# Reading a binder interface on an XRE-family regulator, one substitution at a time

## The target and its site

The target is a transcriptional regulator from Pseudomonadota with an XRE-family helix-turn-helix domain, a fold best known for binding DNA. The sequence here may be only one domain of the protein.

Target sequence: MPTKTHVRTYLPATQEALELMGLEIAAARKARKWSETTLAERAGISRSSVQRIERGSPKAEVGMVFELASLLGIPLFGDDRRARLASSREKAPLLPQRIRTSKPKVSDEF

The binder is an antibody Fv with a heavy chain (HC) and a light chain (LC). Residues marked HC or LC belong to the binder, and unmarked ones to the target. Numbering simply runs along each chain.

Starting design, heavy then light variable domain: VH: QVQLVQSGAEVKKPGASVKVSCKASGYTFGFSIMHWVRQAPGQGLEWMGEILLIYGTTNYNEKFNTRVTMTRDTSTSTVYMELSSLRSEDTAVYYCVLVPYSESDNSLEYWGQGTTVTVSS VL: DIQLTQSPSFLSASVGDRVTITCSASTSLRILEWYQQKPGKAPKLLIYTISNLESGVPSRFSGSGSGTEFTLTISSLQPEDFATYYCHQPQSIEWTFGQGTKLEIK

A model of the two together, with the target as the first chain:
């Protein structure tokens, strides 16, 4: 095996968001009297994927996380999501074609 | 312990609205879900919808989706169900049902005493 | 939407009888509940998760089944058991109930 081990370290805010989403998914599931298996079946994913998401794993696929939240009635991006999405779509054509070739953002200058 | 106390009986005319309250005592709102279930005279039980108490998000039975609104007031531990554009077939007893968050497999739920709504001309 | 069909709709029986009520679901269920309702009162939970007795419910009540077929059994009827019984599924967000079984004194 390769001797190098890669360990991804996330910002505290990222770790908190992952943990909170997992806890809220688990709480909302239990409030419906659903087992992990029941939620997995409704979402079309494995029970182990539900367990990983509920533990706050950063390796869970984001699509699966959002699907579980949606099935459980957990609001994603607050209660104005549709309005924000419509606004974001409207603004996208107003951006210059070459905007992504501009100077690096501050985060790239670490 | 946990008790759900609903508002009193209502008599309404067709086309009016009714707002039924359900106050939870002995329980602090959290990840629990409040459901509303109605029963017309001599009929079975019909689920109207739910409200997730911590978020205020709702899911309604499609039959009522344009006429029903559920809200909650966390400061008074009270949930409201409003049904608009009333018809004679909306005459029923309306129940609130609290399903609390539970770590155990035991199913806990609490039913309000019911609120009779009569819709007559 | 999950449909529940109870059988029979009406049942006439005597004190001491063993009775069985069935509930058939339109899809496979892992969660099914049984309620008892007396006139003028809210429904009372008897059985949760197919076969578990709710606290304070007499042991003469039992639930069984799997897949799409479920059964409530009362092993020896008592006078207080004459009521209407409903099956119920909370497995979907949209709750559904069976049409009810009225159990009457013969």
């Amino acid at each position: 095996m390769p001797t190098k081990t890669h360990v991804r370290t996330y910002l505290p805010a990222t770790q908190e968001a992952l943990e909170l989403m997992g806890l809220e998914i688990a709480a909302a599931r239990k409030a419906r009297k659903w087992s992990e298996t029941t939620l997995a079946e409704r979402a079309g994913i494995s029970r182990s994927s539900v367990q990983r998401i509920e533990r706050g794993s950063p390796k869970a696929e984001v699509g699966m996380v959002f699907e579980l939240a949606s099935l459980l009635g957990i609001p994603l991006f607050g209660d104005d999501r549709r309005a924000r999405l419509a606004s974001s779509r409207e603004k996208a054509p107003l951006l210059p074609q070459r905007i992504r070739t501009s100077k690096p953002k501050v985060s790239d200058e670490f | 312990q946990v008790q759900l106390v609903q508002s009193g009986a209502e008599v309404k005319k067709p086309g009016a609205s009714v707002k039924v309250s359900c106050k939870a005592s002995g329980y602090t709102f959290g990840f629990s879900i409040m459901h509303w279930v109605r029963q017309a005279p001599g009929q079975g039980l019909e689920w109207m919808g739910e409200i997730l108490l911590i978020y205020g998000t709702t899911n309604y039975n499609e039959k009522f989706n344009t006429r029903v609104t559920m809200t909650r007031d966390t400061s008074t531990s009270t949930v409201y169900m409003e049904l608009s554009s009333l018809r004679s077939e909306d005459t029923a007893v309306y129940y609130c049902v609290l399903v609390p968050y539970s770590e155990s497999d035991n199913s806990l739920e609490y039913w309000g005493q019911g609120t009779t709504v009569t819709v007559s001309s | 939407d999950i449909q529940l069909t109870q059988s029979p709709s009406f049942l006439s029986a005597s004190v001491g009888d063993r009775v069985t009520i069935t509930c058939s679901a339109s899809t496979s269920l892992r969660i099914l509940e049984w309620y008892q309702q007396k006139p003028g009162k809210a429904p009372k939970l008897l059985i949760y998760t197919i076969s578990n007795l709710e606290s304070g419910v007499p042991s003469r009540f039992s639930g069984s089944g799997s897949g799409t077929e479920f059964t409530l059994t009362i092993s020896s009827l008592q006078p207080e058991d004459f009521a209407t019984y409903y099956c119920h599924q909370p497995q979907s967000i949209e709750w559904t109930f069976g049409q009810g079984t009225k159990l009457e004194i013969k």

No one has made or tested any of these binders; structures and binding effects alike are computed.

The modelled site is a helical surface with neighbouring loops. It is rich in positive charge (K30, R32, K33, R42), with acidic E24 and E41 towards its edges, small alanines (A27, A28, A31) between, and greasy or flat patches at W34, L71, L72, I74 and P75. The starting design meets the charge with acids: HC E50 pairs with R32, while HC E109 and LC E33 pair with K33.

Each variant below is compared with the running best, which changes only when a variant is predicted to improve on it.

## The light-chain edge, near W34 and E41

Q: LC R30 in L1 forms a salt bridge with E41, and LC Q91 in L3 makes a backbone H-bond to W34. With LC R30S + LC Q91Y, is binding to the target tightened or loosened?

A: Tightened, by the model's estimate, and this becomes the running best. LC S30 now H-bonds to T38. LC Y91 keeps the backbone bond to W34, adds one to R42, lies against T38 and R42, and H-bonds to E41. A broad aromatic ring with a polar end probably suits this mixed surface, but the two substitutions came together, so neither can claim the gain.

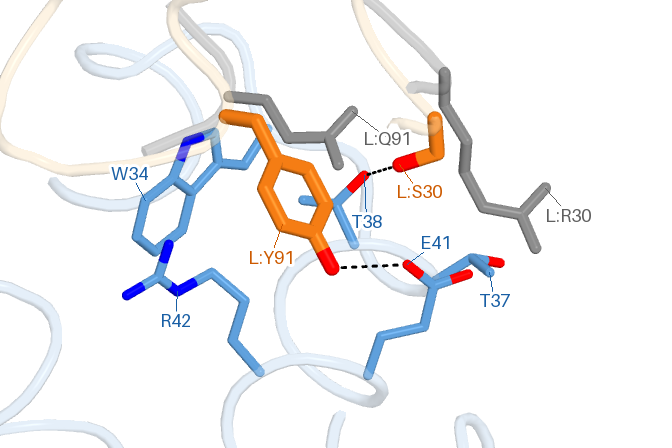
LC R30S and LC Q91Y near W34, T37, T38, E41 and R42, with old side chains gray, new ones orange and target residues blue. Only one of the repeated predictions is pictured each time, with dashes for its possible hydrogen bonds; the text follows the consensus of the predictions, so the two can differ.

## Heavy-chain loops H1 and H3, over the first helix

Q: HC F31 in H1 rests against E24 and A27. Does the HC F31Q variant show enhanced affinity over the running best?

A: No, it is predicted to be comparable, and the running best stays. HC Q31 still covers A27 but leaves E24. A small alanine probably offers the large ring little extra to hold, so a polar side chain can stand in.

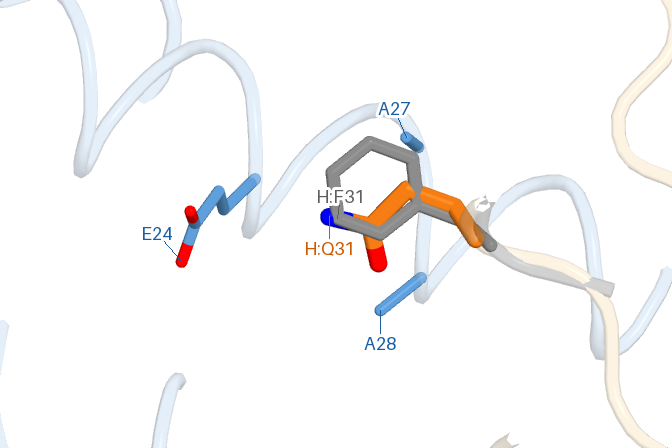
HC F31Q beside E24, A27 and A28.

Q: HC E103 in H3 makes only slight contact with K30 in the running best. Tell me whether the HC E103D variant gains or loses affinity for the target.

A: Neither; predicted affinity is unchanged, and the running best stays. HC D103 does form a salt bridge with K30 in the model. Both side chains are acidic, which may be why the exchange matters so little.

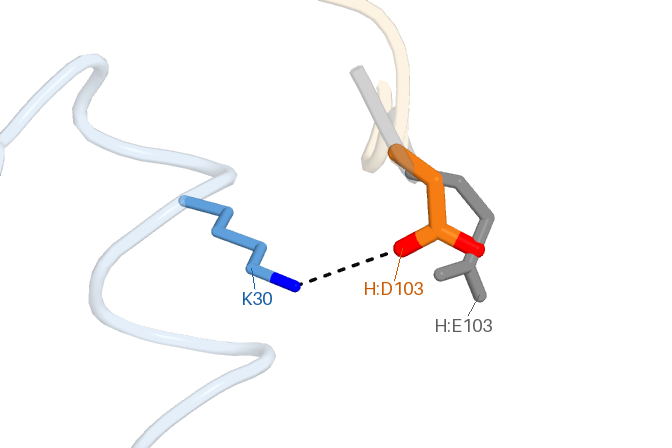
HC E103D beside K30.

## The light-chain edge again, and the tip of H2

Q: LC I31 in L1 lies against W34 and T38, next to LC Y91 with its contacts to W34, T38, E41 and R42. Answer with up, down, or flat: how does the LC I31V + LC Y91H variant affect binding?

A: Down, according to the prediction, so the running best stays. LC V31 only grazes K33 and T38. LC H91 keeps its contacts with R42 but gives up those with W34, T38 and E41. Smaller side chains at both positions likely cover less of the target, though the pair can't be separated.

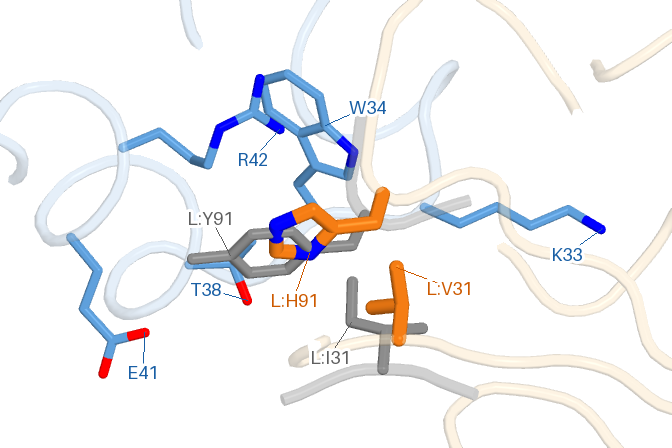
LC I31V and LC Y91H near K33, W34, T38, E41 and R42.

Q: HC Y55 in H2 H-bonds to E24 and lies against E24, I74 and P75. HC V99 in H3 sits against A31 and K33. With HC Y55R + HC V99D, is binding to the target tightened or loosened?

A: Loosened, and by a wide margin in the prediction; the running best stays. The model no longer places either new side chain reliably, so there are no contacts to compare. Both substitutions put charge where uncharged side chains had been packing, a plausible cause, but the blame can't be divided.

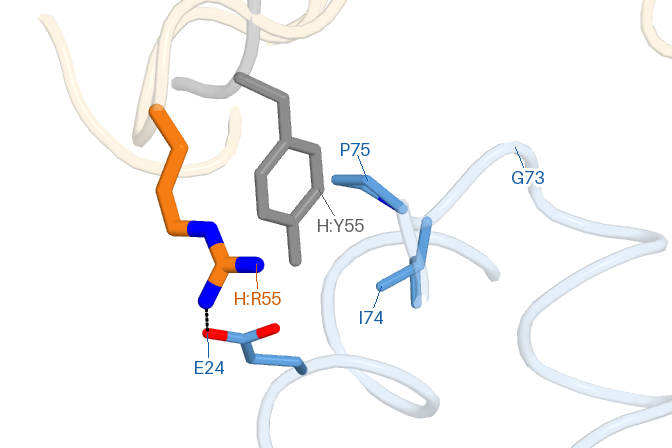
HC Y55R near E24, G73, I74 and P75.

Q: HC Y55 returns, this time alongside LC Y91, whose side chain H-bonds to E41. Does the HC Y55W + LC Y91E variant show enhanced affinity over the running best?

A: No, it is predicted to be diminished, and the running best stays. HC W55 still covers E24, I74 and P75 but lacks the H-bond to E24. LC E91 keeps its backbone bonds to W34 and R42 and its contact with T38, yet its negative charge now sits near that of E41. Repulsion there may contribute, as may the lost H-bond; the pair leaves this open.

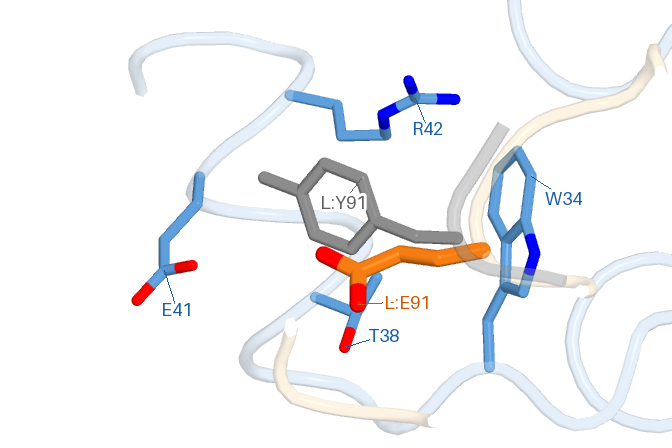
LC Y91E near W34, T38, E41 and R42.

Q: HC S107 in H3 H-bonds to K33 and rests against it. Tell me whether the HC S107W variant gains or loses affinity for the target.

A: Neither; the computed affinity holds level, and the running best stays. HC W107 still covers K33, without the H-bond. Contact from the larger ring may offset that loss.

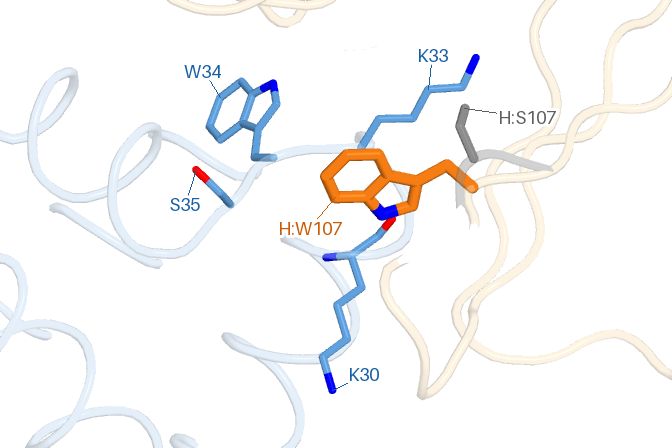
HC S107W near K30, K33, W34 and S35.

Q: HC Y55 is now changed alone, with its H-bond to E24 and its contacts with E24, I74 and P75 at stake. Answer with up, down, or flat: how does the HC Y55L variant affect binding?

A: Down, in the prediction, and the running best stays. HC L55 makes only light contact with E24 and P75, and none with I74. Leucine has neither the aromatic ring nor the hydroxyl of tyrosine, and the loss of both probably counts. Here the effect belongs to position 55 alone.

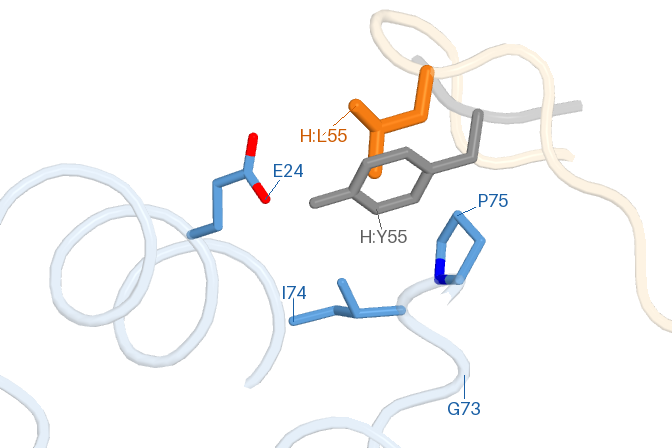
HC Y55L near E24, G73, I74 and P75.

## The middle of the interface, around A31 and K33

Q: HC P100 in H3 just brushes A31. With HC P100E, is binding to the target tightened or loosened?

A: Seemingly neither, by prediction, and the running best stays. HC E100 makes no lasting contact with the target. Nearby, HC S107 gains an H-bond to the backbone of K30 and LC Y35 one to K33, and LC P90 comes to rest on K33, while HC Y55 loses its packing against E24. These shifts may roughly cancel.

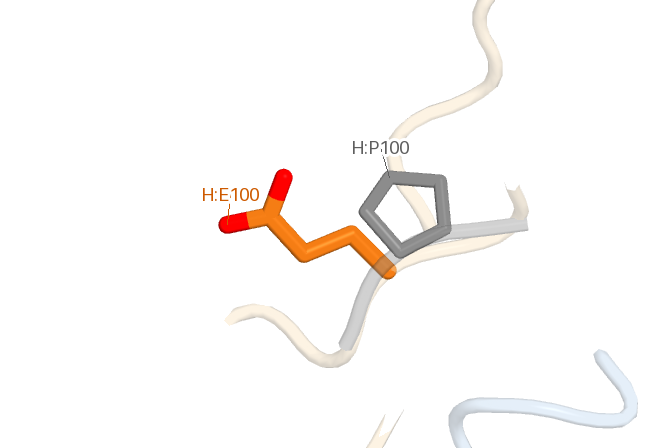
HC P100E, with no target residue close enough to be drawn.

Q: HC S32 in H1 has only a glancing contact with A31. Does the HC S32A variant show enhanced affinity over the running best?

A: No, the prediction is comparable, and the running best stays. HC A32 grazes A31 just as the serine did. The hydroxyl had no H-bond to the target, so little should be lost with it.

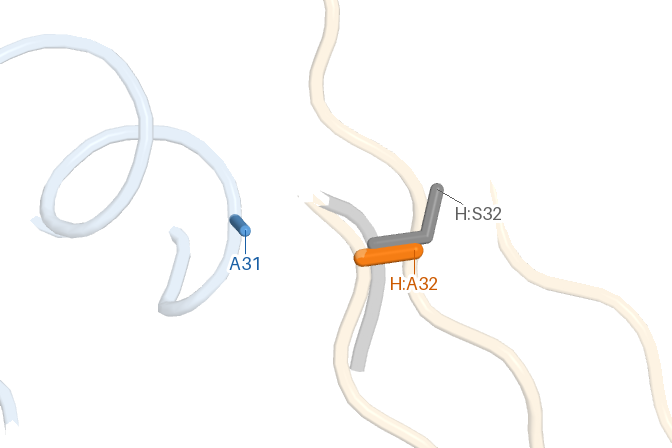
HC S32A beside A31.

Q: HC N59 in H2 lightly touches R32, and LC Y91 still spans W34, T38, E41 and R42. Tell me whether the HC N59E + LC Y91R variant gains or loses affinity for the target.

A: It loses affinity, and a great deal of it, in the prediction; the running best stays. HC E59 has no steady contact. LC R91 forms a salt bridge with E41 and keeps the backbone bond to W34, but no longer covers T38 and R42. The new charge pair may not repay that lost packing. Even so, the contacts don't fully account for so large a drop, and the two substitutions remain entangled.

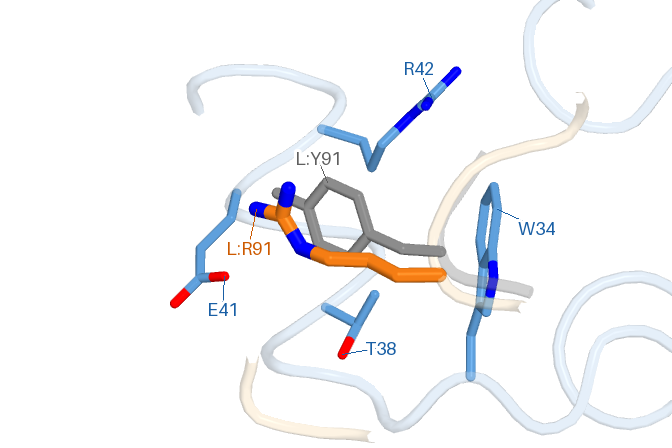
LC Y91R near W34, T38, E41 and R42.

Q: HC V99 lies against A31 and K33. Answer with up, down, or flat: how does the HC V99I variant affect binding?

A: Flat, as predicted, and the running best stays. HC I99 covers the same two residues. Valine and isoleucine are both greasy and close in size, so the match is unsurprising.

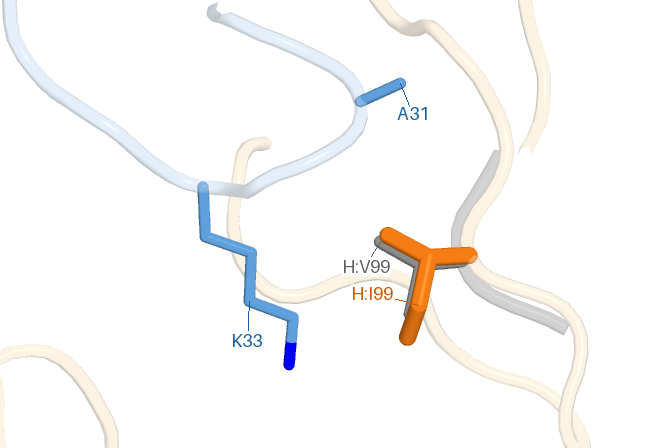
HC V99I beside A31 and K33.

Q: HC S107 is changed again, from the same H-bond and contact with K33. With HC S107T, is binding to the target tightened or loosened?

A: Seemingly neither, in the computed result, and the running best stays. HC T107 has only a faint contact with K33. Since tryptophan also came out level here, this position appears to carry little of the predicted binding.

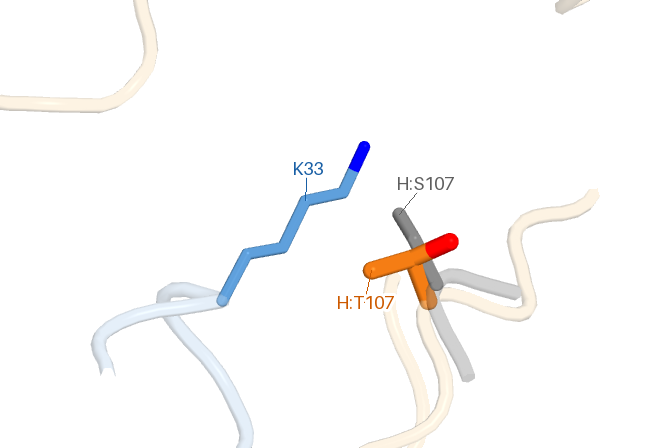
HC S107T beside K33.

## Three positions facing the site: L1, H1 and L3

Q: LC I31, which rests on W34 and T38, is now changed alone. Does the LC I31W variant show enhanced affinity over the running best?

A: No, it is predicted to be greatly diminished, and the running best stays. LC W31 lies against K33 instead, and LC I93 picks up contact with W34. Tryptophan is much bulkier than isoleucine and probably doesn't fit the same space.

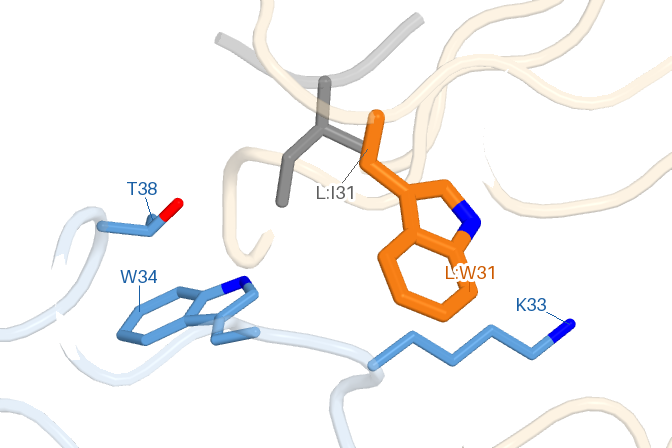
LC I31W near K33, W34 and T38.

Q: HC I33 in H1 sits against A31 and R32. Tell me whether the HC I33E variant gains or loses affinity for the target.

A: It loses affinity, by a large predicted margin, and the running best stays. The model can't settle the new side chain against the target. A charged group probably suits this packed spot badly, even with oppositely charged R32 nearby.

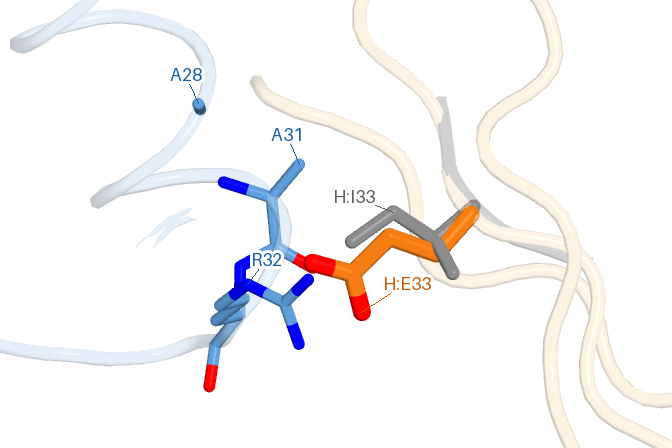
HC I33E laid onto the earlier design's pose, near A28, A31 and R32.

Q: The same HC I33, with the same contacts to A31 and R32, is now exchanged for an aromatic residue. Answer with up, down, or flat: how does the HC I33Y variant affect binding?

A: Up, says the prediction, and this becomes the running best. HC Y33 covers A28 as well as A31 and R32, and H-bonds to R32 and to the backbone of L72. Tyrosine likely helps by joining a broad, uncharged ring to a polar hydroxyl.

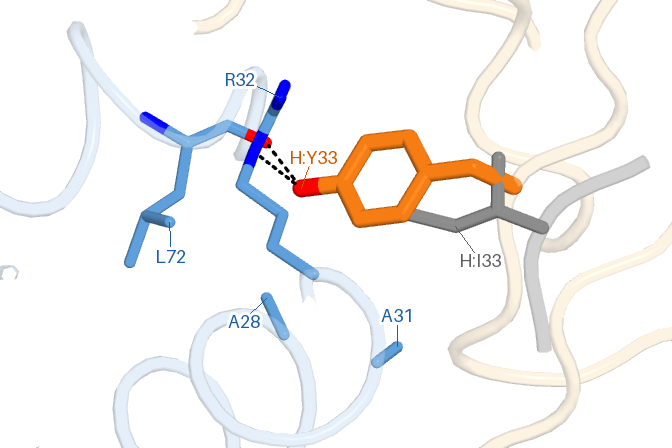
HC I33Y near A28, A31, R32 and L72.

Q: LC P90 in L3 makes a backbone H-bond to W34. With LC P90L, is binding to the target tightened or loosened?

A: Tightened, the model suggests, and this becomes the running best. LC L90 keeps the backbone bond and also lies against K33, where HC N106 gains a backbone H-bond and contact of its own. Leucine's longer greasy side chain probably covers more of the lysine.

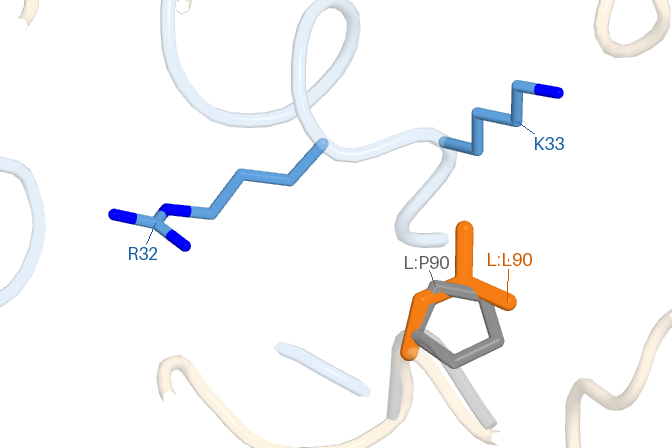
LC P90L near R32 and K33.

## The complex as it now stands

The last running best is the overall best. It carries LC R30S, LC Q91Y, HC I33Y and LC P90L, and is predicted to bind far better than the starting design.

Final design, heavy then light variable domain: VH: QVQLVQSGAEVKKPGASVKVSCKASGYTFGFSYMHWVRQAPGQGLEWMGEILLIYGTTNYNEKFNTRVTMTRDTSTSTVYMELSSLRSEDTAVYYCVLVPYSESDNSLEYWGQGTTVTVSS VL: DIQLTQSPSFLSASVGDRVTITCSASTSLSILEWYQQKPGKAPKLLIYTISNLESGVPSRFSGSGSGTEFTLTISSLQPEDFATYYCHQLYSIEWTFGQGTKLEIK

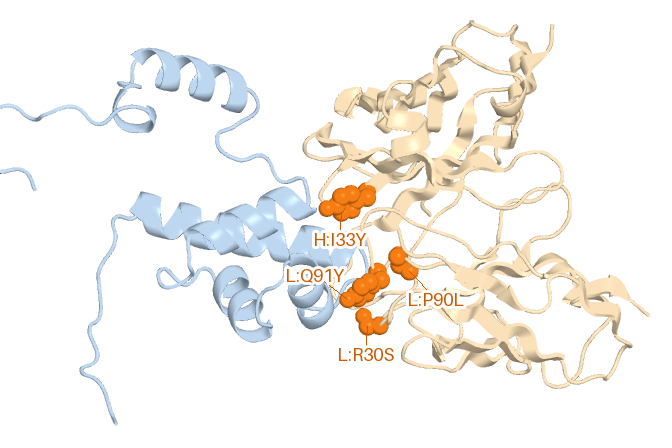
The whole final complex, with the target pale blue, the binder pale orange and the side chains that differ from the start shown as orange spheres.

## What this target wants from a binder

The predictions favor tyrosine at HC 33, where it reaches A28, A31, R32 and L72; isoleucine is weaker there and glutamate far worse. They also favor tyrosine at HC 55, against E24, I74 and P75. Leucine alone does worse at that position, and arginine and tryptophan did worse in company with other substitutions.

On the light chain, leucine at 90 is favored over proline. Isoleucine at 31 is favored over bulky tryptophan, and perhaps over valine. Tyrosine at 91 looks like a good match for T38, E41 and R42, but every substitution there came with another, so that lesson is tentative, as is the one for serine at 30.

Acids suit the positive patch: in the final model HC E50 pairs with R32, HC E103 with K30, and HC E109 and LC E33 with K33. Of these only HC 103 was varied, and aspartate served equally well. HC 99 accepts valine or isoleucine, while HC 31, 32, 100 and 107 tolerate the changes tried.

What to avoid, on these predictions, is charge at HC 33, an oversized side chain at LC 31, and the loss of the tyrosine at HC 55. Charge at LC 91 is also suspect, whichever its sign, though never tested alone.